Side-chain swaps in a minibinder against a TetR family regulator

The target is a TetR family transcriptional regulator from Bacteroidota.

Target sequence: MRTRDVSKEQLVKQKAIEIIVKHGLEGFTINKLAKACGISVGTPYVYYKDKDDLILKIVLEEGTLMEAAMNQDFDPDATLEDGLRVQWRNRFAYMMKNPLLGKFFDQISSSTYHHQFLDMFTSGSDGFLQPFKSNMERFISNAVKRGEIDDMTIDVYWAIAFGPLYTLMRFHHQGRSITGLPFKVTEELIWSAFDRVIKALKN

Starting binder sequence: SDEEKLDAFIARLESKKANTPSKIVKKFIDILLRRIEEAKEAGEDPREIRERTMRIIIAVLGFVTGLGGESASSALLSQ

Co-folded model of the target and the binder:
Amino acid sequence: MRTRDVSKEQLVKQKAIEIIVKHGLEGFTINKLAKACGISVGTPYVYYKDKDDLILKIVLEEGTLMEAAMNQDFDPDATLEDGLRVQWRNRFAYMMKNPLLGKFFDQISSSTYHHQFLDMFTSGSDGFLQPFKSNMERFISNAVKRGEIDDMTIDVYWAIAFGPLYTLMRFHHQGRSITGLPFKVTEELIWSAFDRVIKALKN
Amino acid sequence: SDEEKLDAFIARLESKKANTPSKIVKKFIDILLRRIEEAKEAGEDPREIRERTMRIIIAVLGFVTGLGGESASSALLSQ
């Protein structure tokens, strides 16, 4: 038996994402995927044991790529402004390049996976991920130690630091803002919002 | 040691797998464990294996919450 064809696996994955975005996660089946690809029903099963396996492997692969892109050139020892600017640049570039994945994320996040993963991996009762420290935690801690920002809860920090970016990007992907009028984000708008966010965070 | 930290991390993943009623989470943990074993066989640094696996977990949590990883990362980094 031949080894897996990596280019064919990527084609099947991309088609699966397209089908799920267009028709929804609930109605998706491996058989519909095979039909849409013009291949035998057995072929997707070379790569995926079932629908759940397919979804998890796509989420893992695309989530890993997203995480790498969002952390590119990020220096946890940078000043607040320099470090946050890199984080905004990376997120803006990723979200502008990958609008289809945004819709796929929406399908996954409104599914039963949401509750199952949150219940299992939160830091609540058993603190599973507590031993792991990330570059993000180090960055925030360094900025507080340097006096660049006041100590605050992580929820408040995230809401101020990233809330404006994600809100503007959501308007862009929806095509309309809170006013109901057509909306497209520009680099000028993003960096104007960034400047206000920095003023809001800094001492 | 970094090998001891990785072994402890693997043990915690196995414990999570054994204790969860969720077939989806069990499958996810199996994928993680297989990737860890492949990385160990390839001779990768145990610290890098552990840190990369944690980033994958954080990324997947962000994915399934619909916030692009940031909200899940926030929750996991607070405390």

All structures and binding effects described here were predicted by computation, not measured.

1. The first variant put valine in place of the binder's Phe63, a helix 3 residue that lay against target Val59, Glu62, Gly63, Met66, Phe104 and Phe105. The swap was expected to enhance affinity greatly, and this variant became the reference, the design on which further swaps were made and judged. Val63 kept target Val59 and Phe105 and added Ile108, while binder Leu67 gained a backbone hydrogen bond to target Trp158. A compact side chain probably let the helix sit more comfortably.

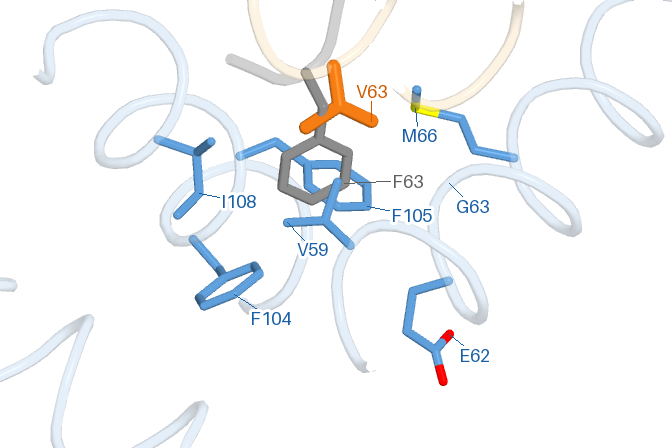
Valine (orange) in place of binder Phe63 (gray), with target residues including Val59, Phe105 and Ile108 in blue. Throughout, dashed lines are the polar contacts of just the one model drawn; some don't hold up in repeat predictions, and the text doesn't count them.

2. Next came alanine in place of Glu70 and serine in place of Gln79. Binder Glu70 had hydrogen-bonded to target Ser134 and the Asn135 backbone, whereas Gln79 had no lasting contact. Predicted affinity was essentially unchanged, and the reference stayed. Ala70 only grazed the target, which suggested that the glutamate's hydrogen bonds brought little net benefit.

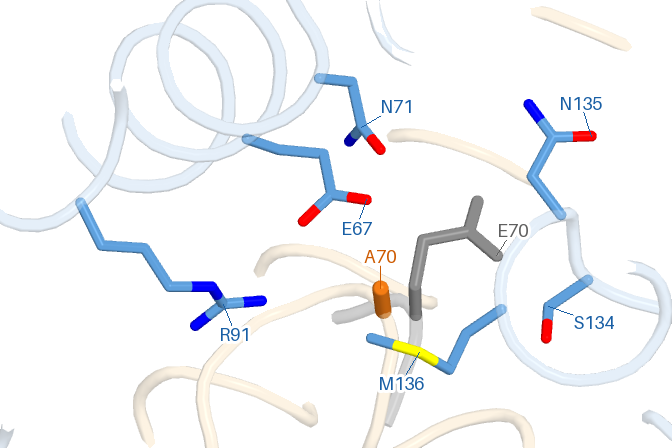
Alanine in place of binder Glu70, with target Glu67, Arg91, Ser134 and Asn135.

3. This variant carried tryptophan in place of Arg12 and valine in place of Gly66. In binder helix 1, Arg12 had hydrogen-bonded to the backbone of target Gly127 and Phe128; the loop residue Gly66 had brushed target Ser109 and Trp158. The pair was expected to reduce affinity and was dropped. Trp12 lay against target Phe121, Asp126, Phe128 and Leu129, Val66 found no steady partner, and the binder shifted. Added bulk at either site could have been responsible.

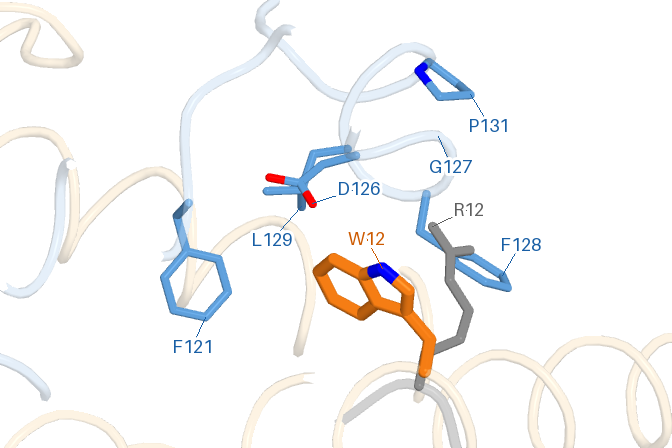
Tryptophan in place of binder Arg12, with target Phe121, Gly127, Phe128 and Leu129.

4. Binder helix 3 received isoleucine in place of Met54, which had touched target Leu129 and Phe132, and glutamate in place of Val60, which had rested on target Val59, Leu60 and Phe117. A large loss of affinity was predicted, so neither was kept. The binder moved, with Ile54 retaining only target Phe132 and Glu60 only target Val59. Placing a charge in a hydrophobic patch was the likelier cost, although the swaps were not tested separately.

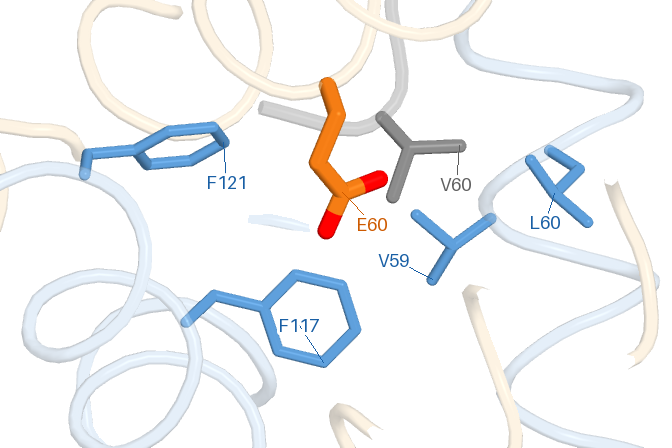
Glutamate in place of binder Val60, with target Val59, Leu60 and Phe117.

5. Arginine in place of Lys16 was paired with histidine in place of Leu77. Binder Lys16 had formed a salt bridge with target Asp126 and contacted Met120 and Phe128; binder Leu77 had touched target Leu129 and Gln130. Expected affinity hardly moved, leaving the reference as it was. Arg16 preserved the salt bridge, and His77 hydrogen-bonded to target Glu137 and the backbone of Leu129 and Phe132. The new bonds may simply have repaid the cost of taking polar groups out of water.

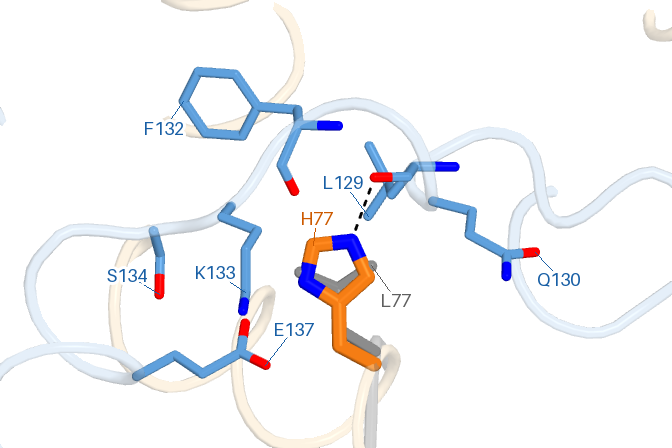
Histidine in place of binder Leu77, with target Leu129, Gln130, Phe132 and Glu137.

6. The binder next took leucine in place of Phe28, in helix 2, and methionine in place of Val60. The ring had contacted target Leu56 and Phe117, and the valine target Val59, Leu60 and Phe117. Together the swaps were expected to reduce affinity, and both were set aside. Met60 kept the valine's partners, but Leu28 traded target Phe117 for Leu60. Either a lost aromatic contact or crowding by the longer methionine might explain the decline.

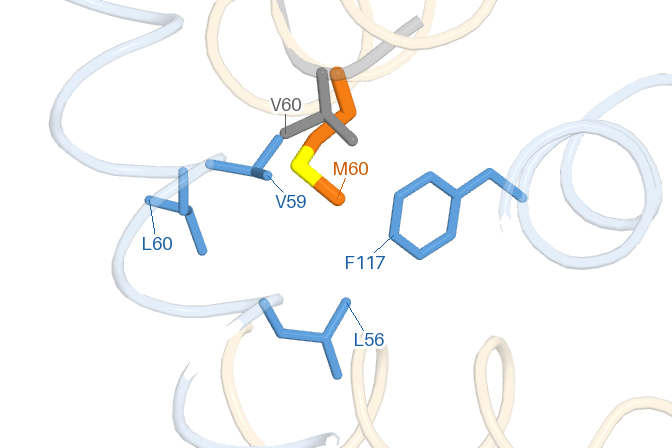
Methionine in place of binder Val60, with target Leu56, Val59, Leu60 and Phe117.

7. Alanine in place of binder Arg12 removed the side chain that bonded to the backbone of target Gly127 and Phe128. The prediction showed no appreciable change in affinity, and the reference held. Ala12 still touched target Phe128, while binder Lys16 gained contacts with target Asp119 and Met120. The arginine's hydrogen bonds therefore appeared dispensable.

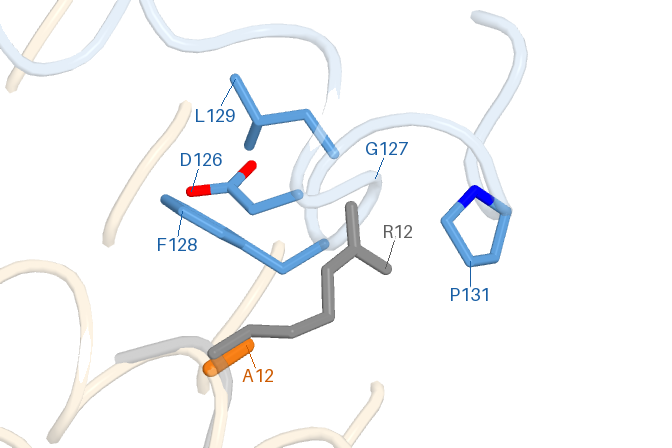
Alanine in place of binder Arg12, with target Gly127 and Phe128.

8. With glutamine in place of binder Met54, a polar group entered a site that had touched target Leu129 and Phe132. Modelled affinity stayed about level, and the swap was not carried forward. Gln54 kept both contacts, perhaps because its similar length let its carbon chain cover the same surface.

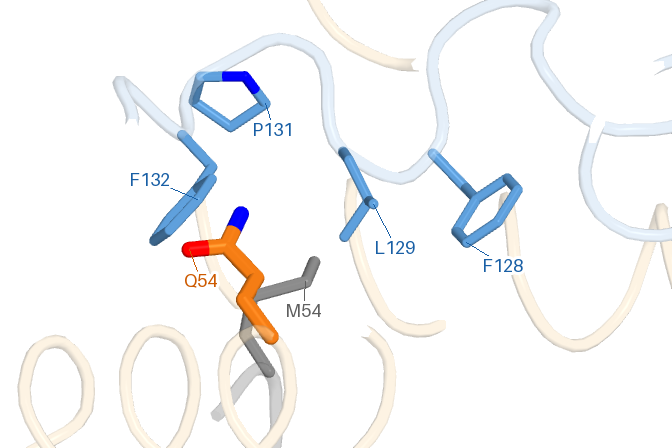
Glutamine in place of binder Met54, with target Leu129 and Phe132.

9. Leucine in place of binder Val63 lengthened the side chain nestled against target Val59, Phe105 and Ile108. This was expected to reduce affinity, so valine remained. Leu63 kept target Phe105 but exchanged Val59 and Ile108 for Glu62 and Met66, and the binder changed position. The original phenylalanine had also touched those last two residues, suggesting that both larger side chains fitted poorly where valine sat.

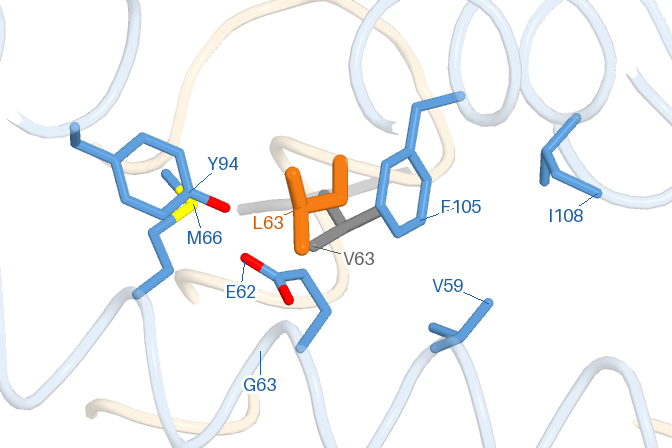
Leucine in place of binder Val63, with target Val59, Glu62, Met66, Phe105 and Ile108.

10. A single swap put isoleucine in place of binder Phe28, whose ring had met target Leu56 and Phe117. Predicted affinity fell, and the reference kept its phenylalanine. Ile28 touched both residues and target Leu60 as well, so the contacts alone did not explain the loss. Taken with the Leu28 variant, it hinted that the flat aromatic ring suited this site better than a branched chain.

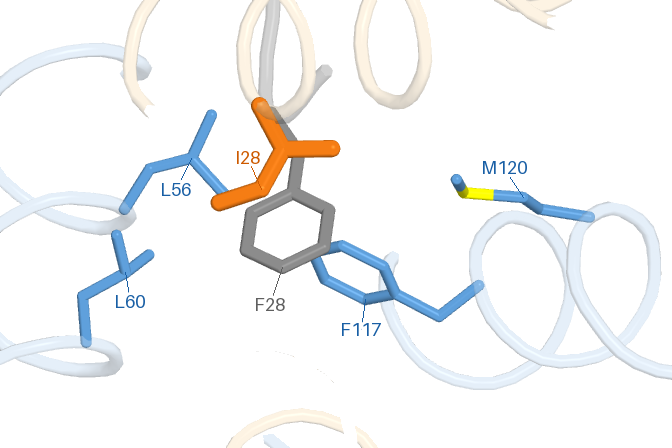
Isoleucine in place of binder Phe28, with target Leu56, Leu60 and Phe117.

11. Lysine was tried in place of Ile31, which had leaned from binder helix 2 onto target Leu56 and Lys57. Reduced affinity was expected, and the variant was left behind. Lys31 formed a salt bridge with target Asp53 but also sat near the positive Lys57, and binder Arg35 and Ile56 lost touch with target Leu60. Repulsion and poorer hydrophobic packing probably outweighed the new bridge.

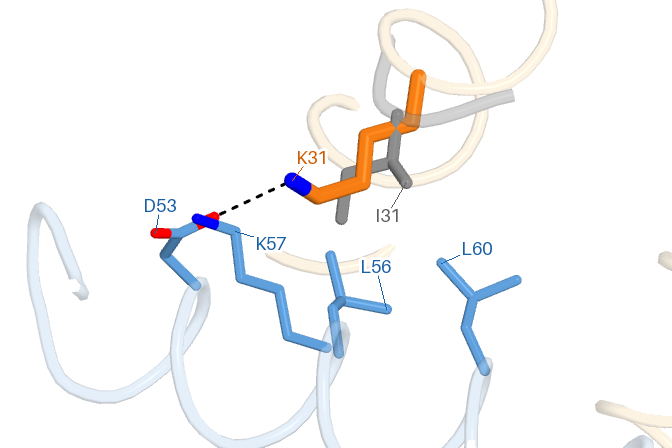
Lysine in place of binder Ile31, with target Asp53, Leu56 and Lys57.

12. Glycine in place of binder Arg12 left no side chain where the arginine had reached target Gly127 and Phe128. The effect on computed affinity was negligible, and the reference was retained. Gly12 only skimmed target Phe128, while binder Lys16 and Thr20 gained hydrogen bonds to target Asp119. As with alanine, neighbouring contacts may have made up for whatever was lost.

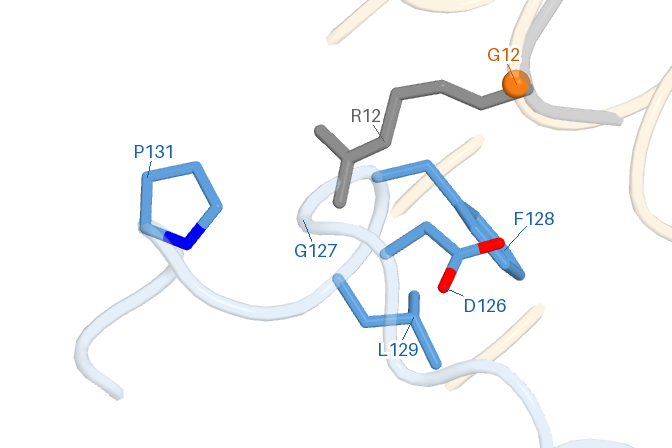
Glycine in place of binder Arg12, with target Gly127 and Phe128.

13. Serine went in place of Val64, a binder helix 3 residue that touched target Phe117 and hydrogen-bonded through its backbone to target His114. The swap was expected to reduce affinity sharply and was discarded. Ser64 kept both contacts, yet the binder shifted and lost hydrogen bonds to target Trp158, Glu67 and Ser134. Valine's nonpolar bulk may have positioned the helix and the segment following it.

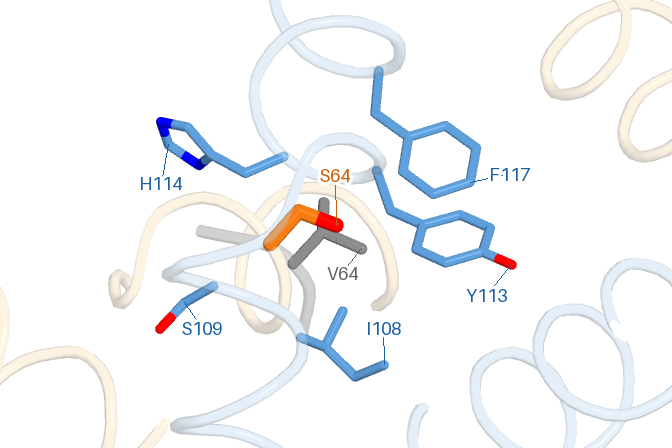
Serine in place of binder Val64, with target Ile108, Tyr113, His114 and Phe117.

14. Aspartate in place of Arg34 came with alanine in place of Ser74. In binder helix 2, Arg34 had stood near the like charges of target Lys49 and Lys57; in helix 4, Ser74 had hydrogen-bonded to target Ser134 and the Glu137 backbone and touched Ile154. The combination was expected to enhance affinity and became the new reference. Asp34 made only glancing contact with target Lys49, and Ala74 settled against target Met136 and Glu137. Relief of repulsion, better packing or both could have contributed.

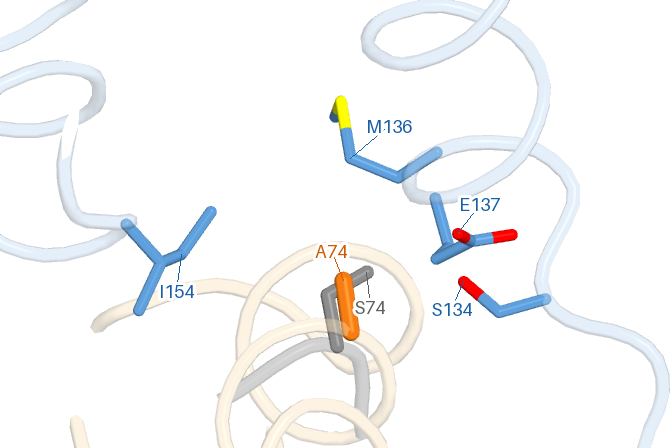
Alanine in place of binder Ser74, with target Ser134, Met136, Glu137 and Ile154.

15. On that reference, leucine went in place of binder Ser73, a helix 4 residue that had touched only target Phe132. Enhanced affinity was predicted, and the swap was kept. Leu73 reached target Leu129 and Ser134 as well as Phe132, and binder Leu76 regained a contact with target Phe121. The larger nonpolar side chain likely covered this hydrophobic stretch of target loop more fully.

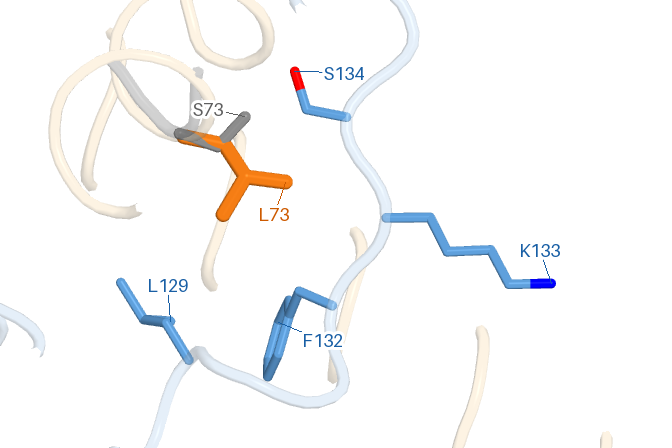
Leucine in place of binder Ser73, with target Leu129, Phe132 and Ser134.

That last variant was the best overall, carrying Asp34, Val63, Leu73 and Ala74. Its interface was modelled with confidence, and it was expected to bind far more tightly than the starting design.

Final binder sequence: SDEEKLDAFIARLESKKANTPSKIVKKFIDILLDRIEEAKEAGEDPREIRERTMRIIIAVLGVVTGLGGESALAALLSQ

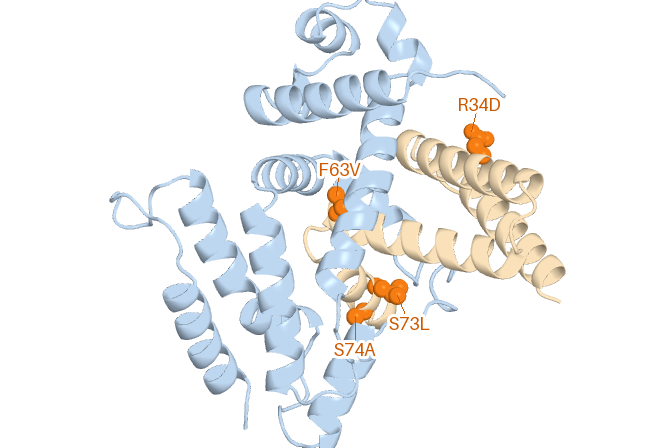
The final complex, with the target pale blue, the binder pale orange and the side chains that differ from the start as orange spheres.

Against this target, the predictions favored well-fitted hydrophobic side chains in two areas. Facing the target helices that bear Leu56, Val59, Leu60, Phe105 and Phe117, the binder did best with an aromatic ring at 28, isoleucine at 31 and compact valines at 60, 63 and 64. Facing the target loop around Leu129 and Phe132, it did better with leucine than serine at 73. Aspartate at binder position 34 and alanine at 74 were favored as a pair, while small residues at 12 and glutamine at 54 were tolerated.

The predictions argued against larger side chains at binder position 63, serine at 64, branched replacements for the ring at 28 and positive charge near target Lys57. Glutamate or methionine at binder position 60, and added bulk at 12 or 66, also looked best avoided, although that evidence came only from paired swaps.